The target is the HTH LytTR-type domain-containing protein from Draconibacterium.

Target sequence: MQRIIITTARYSELVNTQTIVYCKAEGSYTRLVLENNKQILISRNLSWLENFIESSLFIRPHRSFLVNLGYINRVFVNEGKIGLTKGVDIPVSRYKSKQVLEALHKFCLE

Starting nanobody, numbered sequentially along its chain: QVQLVESGGGSVQAGGSLRLSCAASGSVSSFALMGWFRQAPGKEREGVAALLVGNGNTYYADSVKGRFTVSLDNAKNTVYLQMNSLKPEDTALYYCAALRKTDDVIIVNLDYFYWGQGTQVTVSA

This is the structural model for those sequences.
Amino acid sequence: MQRIIITTARYSELVNTQTIVYCKAEGSYTRLVLENNKQILISRNLSWLENFIESSLFIRPHRSFLVNLGYINRVFVNEGKIGLTKGVDIPVSRYKSKQVLEALHKFCLE
Amino acid sequence: QVQLVESGGGSVQAGGSLRLSCAASGSVSSFALMGWFRQAPGKEREGVAALLVGNGNTYYADSVKGRFTVSLDNAKNTVYLQMNSLKPEDTALYYCAALRKTDDVIIVNLDYFYWGQGTQVTVSA
């Protein structure tokens, strides 16, 4: 169970990474969306965050999204997207479809 | 460079109270997280209470919730642990610990904490 401290200009939070539903790139910033509907904006890009978390719990299905495997409840193969338990749809790059499915199968067997 | 010095340990009967202090050699604003760990003989070191320096939020182990309170005095660069309703199972060496604020996002990893030398708390039945 990995915990991180996020200290921004407006706020400080101790976050268990398992509670992050997904992260969205917003320019040079990244928005973290938590399971309690709280959102945190950090002044780091998505690629930095992806490497920083160092977790097999997360996948990068699209250049703008990092997603927690535990919150994926549907895969829309023909539409190139995945549905999360919070009702959010995330696009999947056509080059990432195989990796997404492989990661989901591995996560479900473990 | 960073030094944490605990004090306030001692012996007390069950049901009693003690207050531990941890004085930091520098400004506590340089830390992201400060808190207390304990280690009983033959057991692994465990987290007891922690305080997020930036907003004052506190976190407690289930075994101490409602009995222990962690607090911070910024002016004295000191973190406290108020321990009430003490039980024999609270007997341990108590360590002050602090994690530096090195970035906007910080991994909480015990390898990166600064540690005090510990202060003994003994609770007799």
């Amino acid at each position: 169970m990995q915990r991180i401290i996020i200290t921004t200009a407006r706020y400080s939070e101790l976050v268990n990474t398992q509670t992050i539903v997904y992260c969205k790139a917003e320019g040079s910033y990244t928005r973290l969306v938590l399971e309690n509907n709280k959102q945190i904006l950090i002044s780091r890009n998505l690629s930095w965050l992806e490497n920083f978390i160092e977790s097999s719990l997360f996948i990068r299905p699209h250049r703008s999204f990092l997603v927690n495997l535990g919150y994926i409840n549907r895969v829309f193969v023909n539409e190139g997207k995945i549905g999360l338990t919070k009702g959010v749809d995330i696009p999947v790059s056509r080059y990432k479809s195989k990796q997404v499915l492989e990661a989901l199968h591995k996560f479900c067997l473990e | 460079q960073v030094q944490l010095v605990e004090s306030g340990g001692g012996s007390v009967q069950a049901g009693g109270s003690l207050r531990l202090s941890c004085a930091a050699s520098g400004s506590v604003s340089s830390f992201a997280l400060m808190g207390w760990f304990r280690q009983a003989p033959g057991k692994e070191r465990e987290g007891v209470a922690a305080l997020l320096v930036g907003n004052g939020n506190t976190y407690y182990a289930d075994s101490v919730k409602g009995r222990f309170t962690v607090s911070l005095d910024n002016a004295k660069n000191t973190v406290y642990l108020q321990m009430n309703s003490l039980k024999p199972e609270d007997t341990a060496l108590y360590y002050c610990a602090a994690l530096r604020k090195t970035d906007d996002v910080i991994i909480v990893n015990l390898d990166y904490f600064y540690w005090g030398q510990g202060t003994q708390v003994t609770v007799s039945a």

All structures and outcomes described here are computed, and none has been measured in an experiment.

The starting nanobody is the first working design. Its Tyr59, in CDR2, rests against the target's Leu14. What does Tyr59Ser do?

Prediction: The mutant is predicted to bind far worse, and the edit is dropped. It cannot be placed on the target with confidence, so its contacts are unknown. Serine is probably too small and polar to cover the leucine as the aromatic ring does.

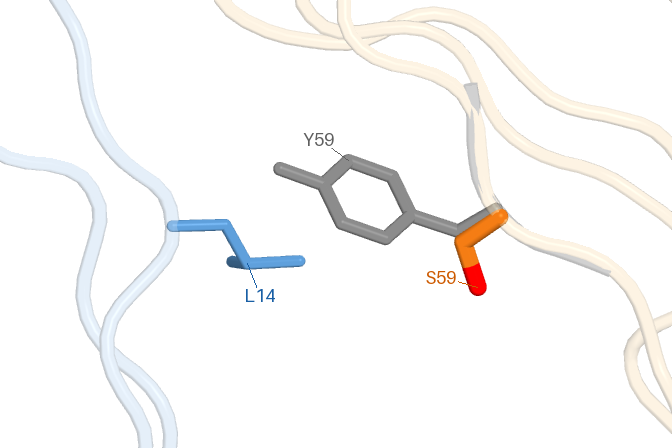
Tyr59Ser is overlaid on the earlier pose beside target Leu14, with the old side chain in gray, the new one in orange and target residues in blue. In every panel, a dashed line is a polar contact in that particular model; a bond that most other predictions lack is treated as absent in the text.

In CDR2, Leu52 lies against target Ile5, Ser12 and Glu13, and Gly54 grazes Ser12. In CDR3, Val108 shares a backbone hydrogen bond with target Arg3 and contacts Arg3, Ile4 and Ile5. How do Leu52Lys, Gly54Asp and Val108Ala fare together?

Prediction: Predicted affinity falls sharply, and no reliable pose emerges. Adding charges while trimming a nonpolar contact may be costly, but no single edit can be blamed.

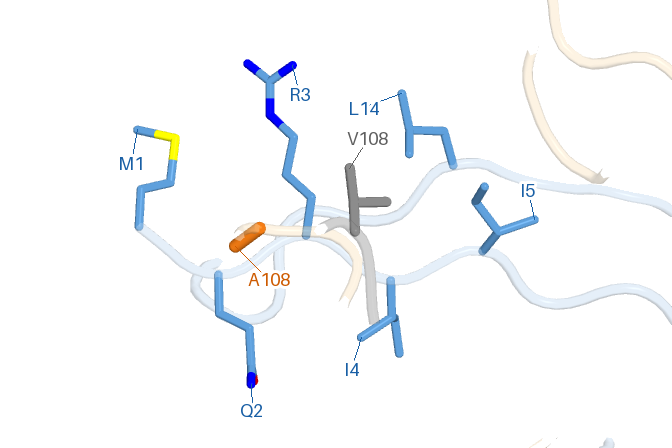
Val108Ala is overlaid on the earlier pose near target Arg3, Ile4 and Ile5.

What if the binder's Leu52, which touches target Ile5, Ser12 and Glu13, is changed alone, by Leu52Phe?

Prediction: This is a much poorer predicted binder than the working design, and its position on the target is uncertain. Phenylalanine is still hydrophobic, so the likely trouble is the size and shape of its ring.

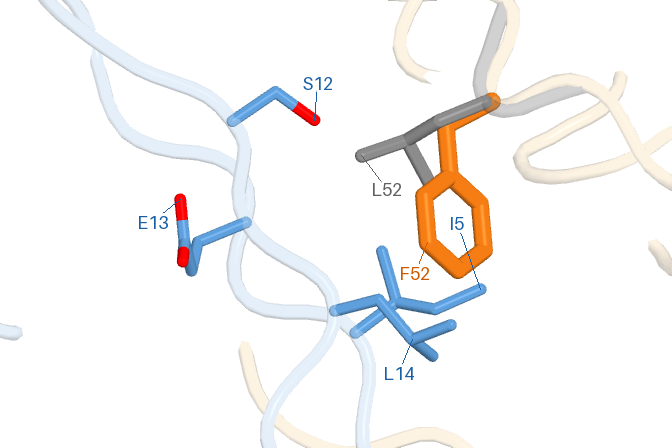
Leu52Phe is overlaid on the earlier pose among target Ile5, Ser12, Glu13 and Leu14.

Leu33, in CDR1, leans on the target's Ile5. What follows from Leu33Val?

Prediction: The edit is predicted to destabilize the complex greatly. No trustworthy contacts can be assigned, though the shorter valine may fail to reach Ile5.

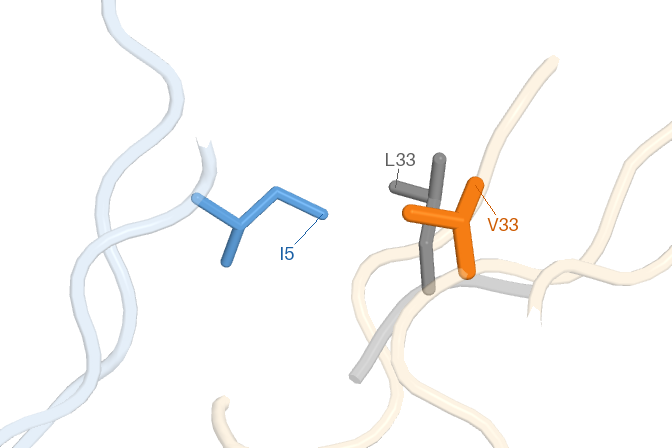
Leu33Val is shown with target Ile5.

Asp104, in CDR3, pairs its backbone with that of target Thr7 and hydrogen-bonds to target Ser43. How does Asp104Ile compare?

Prediction: Predicted affinity is higher, and this mutant becomes the working design. Ile104 keeps the backbone bond and settles against target Ser43 and Arg44. That packing may be worth more here than the polar bond it replaces.

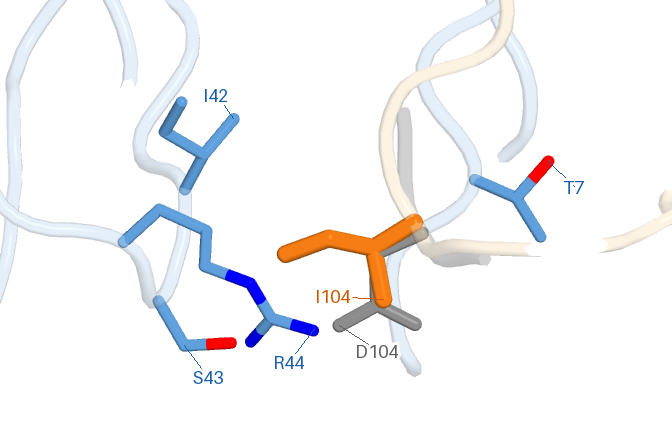
Asp104Ile is shown with target Thr7, Ile42, Ser43 and Arg44.

In the working design, Leu33 contacts target Ile5, Leu52 contacts target Ile5 and Glu13, and Tyr59 contacts target Leu14. What comes of combining Leu33Phe, Leu52Ile and Tyr59Arg?

Prediction: The combination is predicted to bind far worse and is set aside. Its pose is unresolved. Reshaping these side chains at once probably spoils their fit, although the share of each edit is unknown.

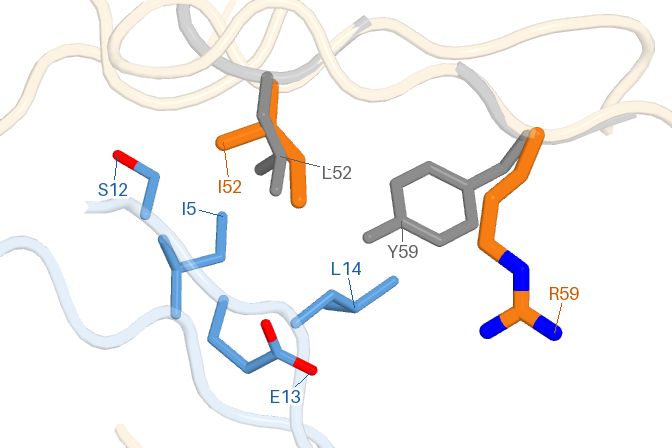
Leu52Ile and Tyr59Arg are overlaid on the earlier pose near target Ile5, Ser12, Glu13 and Leu14.

Asn55, in CDR2, sits against the target's Ser12 and hydrogen-bonds to its backbone. What is the effect of Asn55Tyr?

Prediction: Predicted affinity is far lower, so Asn55 stays. There is no dependable model of the bound mutant. With the rest of the binder as it stands, the larger ring may have difficulty finding room.

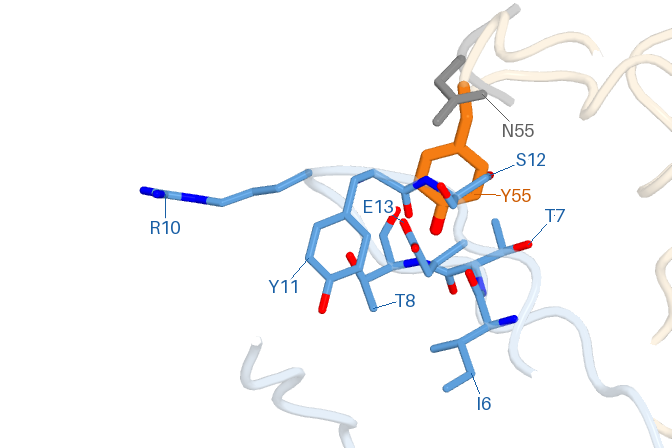
Asn55Tyr is overlaid on the earlier pose near target Thr8, Arg10, Tyr11 and Ser12.

Within CDR3, Leu99 only brushes target Ile5, while Val105 nestles among target Ile4, Trp48 and Phe52. The binder's Ile106 both touches Ile5 and pairs backbones with it. What happens with Leu99His, Val105Pro and Ile106Tyr?

Prediction: Together they are predicted to destabilize the complex severely, leaving no credible pose. Proline could distort a stretch that pairs with the target like a β-strand, but its effect cannot be separated from the others.

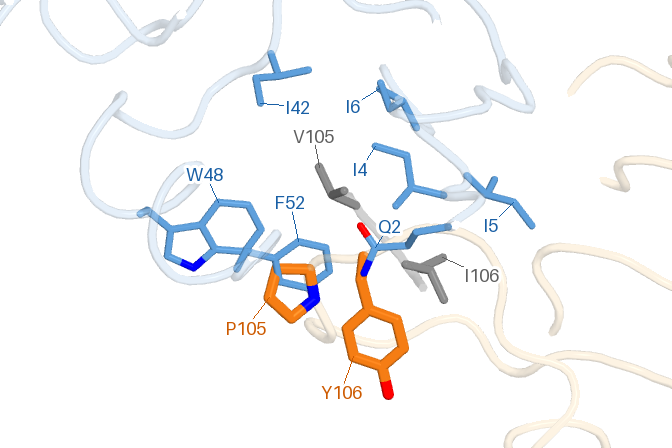
Val105Pro and Ile106Tyr are overlaid on the earlier pose near target Ile4, Ile5, Trp48 and Phe52.

The binder's Ile106 meets target Ile5 through both backbone and side chain. What does Ile106Ala do on its own?

Prediction: The mutant is a far poorer predicted binder, with contacts too uncertain to describe. Alanine can still form backbone hydrogen bonds, so the loss suggests that a side chain larger than a methyl group helps to support this stretch.

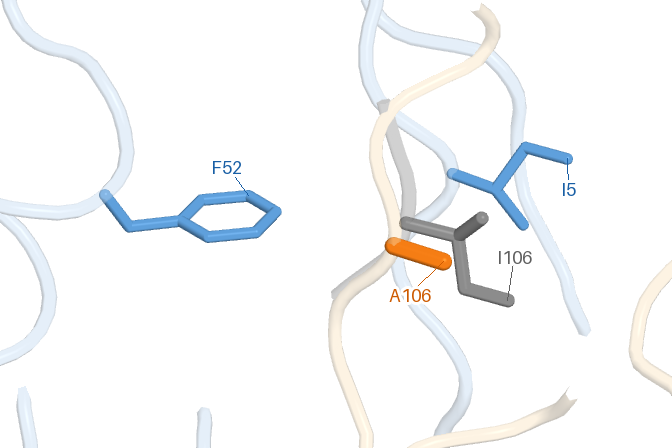
Ile106Ala is shown with target Ile5 and Phe52.

The binder's Gly54 makes only glancing contact with target Ser12. How does Gly54Ala fare?

Prediction: Predicted affinity is about the same, and the working design keeps glycine. Alanine just skims target Thr7 and Ser12, so its methyl group seems to fit without adding much.

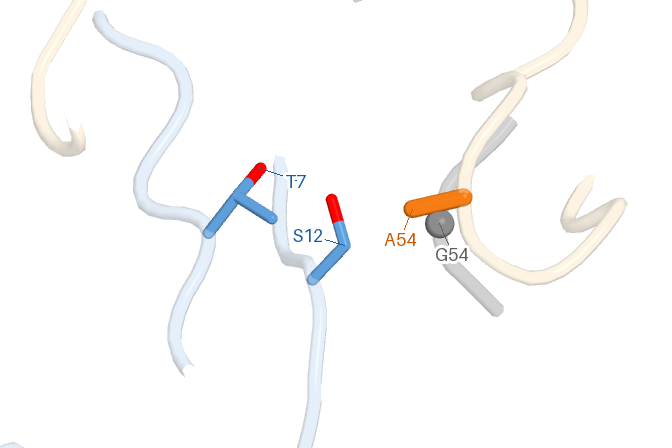
Gly54Ala is shown with target Thr7 and Ser12.

The binder's Gly54 grazes target Ser12, its Val105 contacts target Ile4, Trp48 and Phe52, and its Val108 lies along target Arg3 to Ile5, backbone-bonded to Arg3. What results from Gly54Tyr, Val105Asn and Val108Asp?

Prediction: Predicted affinity falls steeply, and the mutant cannot be positioned reliably. Polar groups are costly to bury against hydrophobic surfaces, which is a plausible cause, though the bulky tyrosine may also contribute.

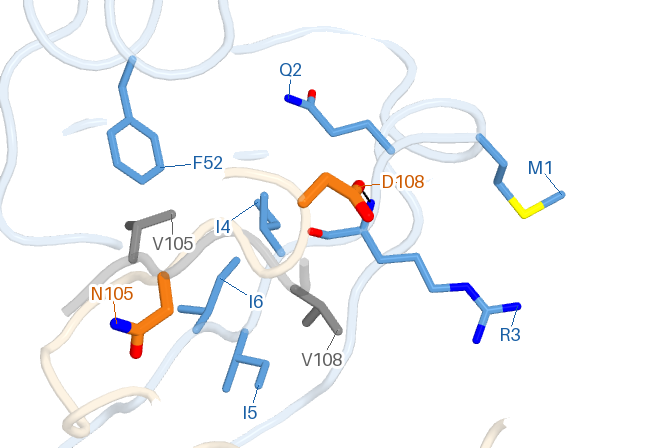
Val105Asn and Val108Asp are shown with target Arg3, Ile4, Ile5, Ile6 and Phe52.

Ile107, in CDR3, rests on the target's Phe52. What does Ile107Val change?

Prediction: The mutant is predicted to bind about as well as the working design and is not adopted. Valine still reaches Phe52 and also touches target Gln2, so the extra carbon of isoleucine appears dispensable.

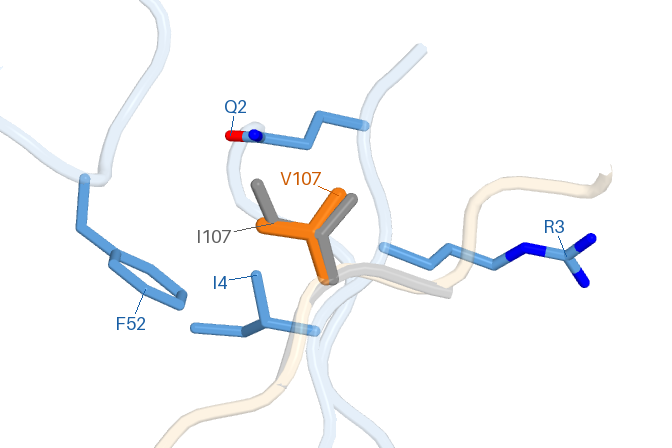
Ile107Val is shown with target Gln2, Arg3, Ile4 and Phe52.

The binder's Val108 pairs backbones with target Arg3 and fits against Arg3, Ile4 and Ile5. What is the outcome of Val108Tyr?

Prediction: It is predicted to bind much worse, with no convincing bound arrangement. A large ring may crowd the target's strand and keep the backbones from pairing.

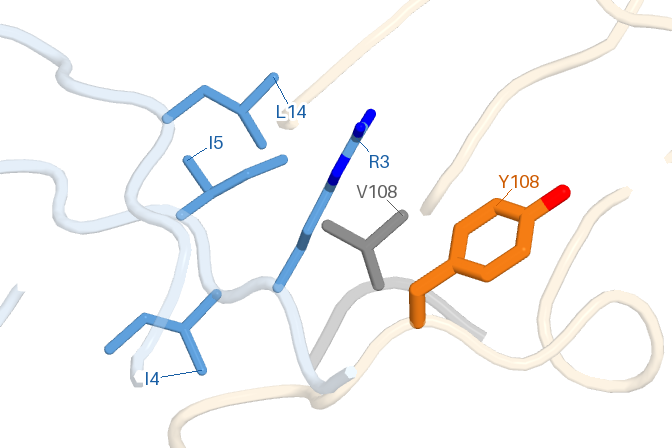
Val108Tyr is overlaid on the earlier pose near target Arg3, Ile4, Ile5 and Leu14.

The binder's Leu52 touches target Ile5 and Glu13. How does Leu52Ile, a swap between isomers, turn out?

Prediction: Predicted affinity is lower, and leucine is retained. Isoleucine keeps the contact with Ile5 but meets target Ser12 in place of Glu13. Branching closer to the backbone probably suits this surface less well.

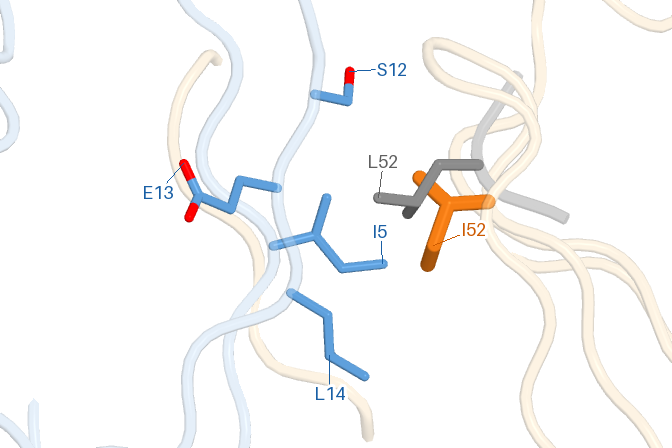
Leu52Ile is shown with target Ile5, Ser12, Glu13 and Leu14.

The binder's Tyr59 still lies against target Leu14. What about Tyr59Pro?

Prediction: This edit is predicted to destabilize the complex strongly, and the new contacts cannot be established. Like serine, proline removes the aromatic surface that presumably covers Leu14, and it may also strain the backbone.

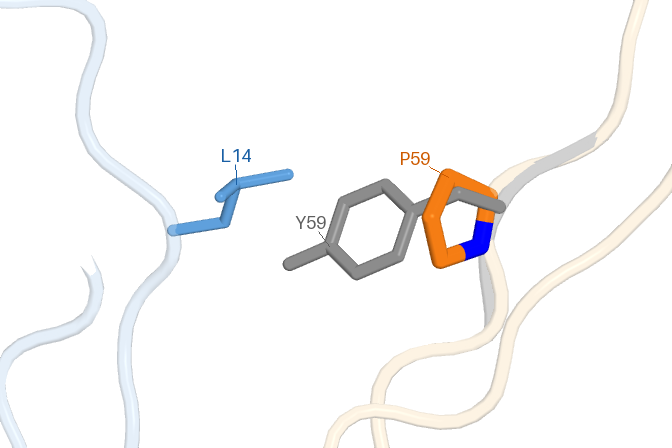
Tyr59Pro is overlaid on the earlier pose beside target Leu14.

The binder's Ile107 makes a nonpolar contact with target Phe52. What happens with Ile107Lys?

Prediction: Predicted affinity rises greatly, and Lys107 joins Ile104 in the working design. The lysine lies against Phe52 and hydrogen-bonds to its backbone, while the binder's Val105 gains contact with target Ile42. Lysine's long carbon chain likely preserves the packing while its amino group reaches a polar partner, which neither isoleucine nor valine can do with its side chain.

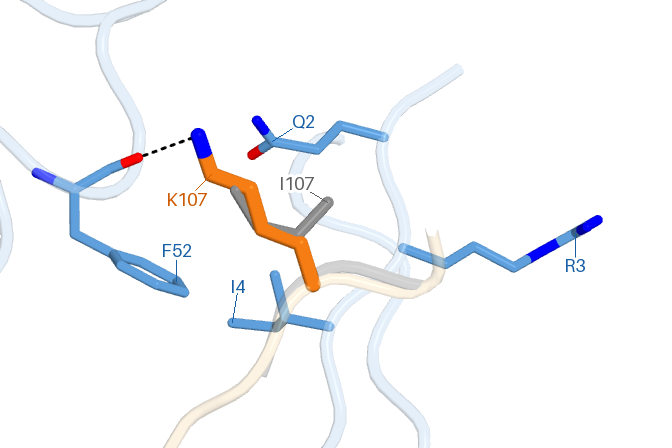
Ile107Lys is shown with target Gln2, Arg3, Ile4 and Phe52.

The binder's Gly54 brushes target Ser12, and its Asn55 hydrogen-bonds to that serine's backbone. Its Ile104 pairs backbones with target Thr7 and touches target Ser43 and Arg44. What do Gly54Ala, Asn55Tyr and Ile104Asp do together?

Prediction: The mutant is a better predicted binder, and all three edits enter the working design. Tyr55 hydrogen-bonds to the backbone of target Thr8, Ala9 and Arg10 and lies against Arg10, Tyr11 and Ser12. Ala54 scarcely meets target Thr7, and Asp104 keeps only the backbone bond to it. Nearby, the binder's Asn57 gains hydrogen bonds to target Ser12, and its Tyr59 bonds to the backbone of target Leu14.

This wider CDR2 network may explain the gain, but no edit can take the credit alone. In earlier backgrounds, Asn55Tyr is predicted to bind far worse, Gly54Ala is neutral, and isoleucine is favored over aspartate at 104. The tyrosine's fit therefore seems to depend on its partner edits or on Lys107, and the contacts do not reveal which.

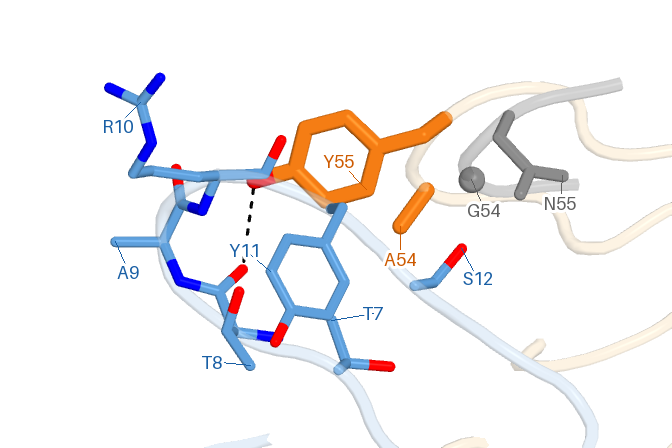
Asn55Tyr and Gly54Ala are shown with target Thr7, Thr8, Ala9, Arg10, Tyr11 and Ser12.

The binder's Ile106 continues to touch target Ile5 and pair with its backbone. How does Ile106Gln compare?

Prediction: Predicted affinity is essentially unchanged, and isoleucine stays. Glutamine keeps the backbone bond but gives up the packing against Ile5, and the binder's Lys101 loses contact with target Thr7. The contacts do not explain why this costs so little. Set beside the alanine mutant, it suggests that side-chain size matters more here than hydrophobicity.

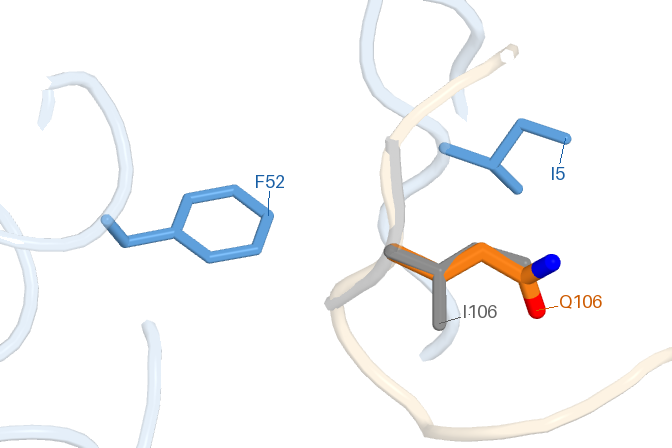
Ile106Gln is shown with target Ile5 and Phe52.

The best design overall carries Gly54Ala, Asn55Tyr and Ile107Lys, with position 104 back at its original aspartate. It is predicted to bind far better than the starting nanobody, and its interface is modelled with confidence.

Final sequence: QVQLVESGGGSVQAGGSLRLSCAASGSVSSFALMGWFRQAPGKEREGVAALLVAYGNTYYADSVKGRFTVSLDNAKNTVYLQMNSLKPEDTALYYCAALRKTDDVIKVNLDYFYWGQGTQVTVSA

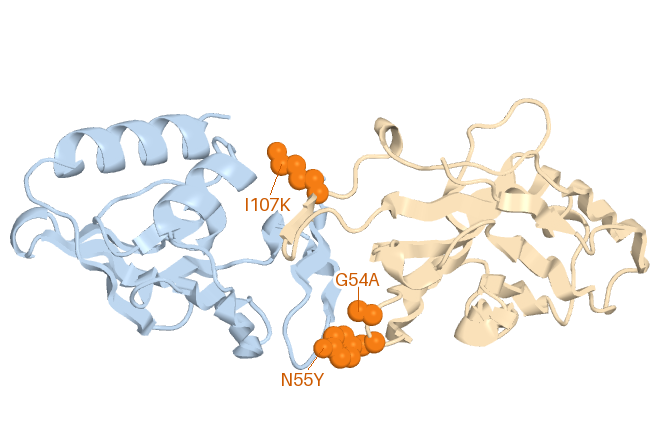
The whole final complex is shown with the target in pale blue, the binder in pale orange and the side chains that differ from the start as orange spheres.

Against this target, the predictions favor a CDR3 that runs alongside the strand from Arg3 to Thr7, with binder positions 104, 106 and 108 pairing to the backbones of target Thr7, Ile5 and Arg3, respectively. Compact, nonpolar valines suit position 105, facing target Ile6, Ile42, Trp48 and Phe52, and position 108, facing target Arg3 and Ile5. Position 106 accepts isoleucine or glutamine, and 104 accepts isoleucine or aspartate. Lysine is favored at 107, where it combines packing with a hydrogen bond to target Phe52. The binder's Asp103 forms a salt bridge with target Arg44, though no edit tests its worth.

In the other binder loops, the predictions favor leucines at 33 and 52 against target Ile5, and tyrosine at 59 against target Leu14. Tyrosine at 55 can engage the target's loop from Thr8 to Tyr11, but is favored only in the design that also has Ala54, Asp104 and Lys107.

The predictions argue against shrinking the binder's Leu33, cutting Ile106 down to alanine, putting phenylalanine or isoleucine at 52, placing tyrosine at 108, or replacing Tyr59 with serine or proline. Charges at 52, 59 and 108, and proline or asparagine at 105, also look unfavorable, although that evidence comes only from mutants with several edits.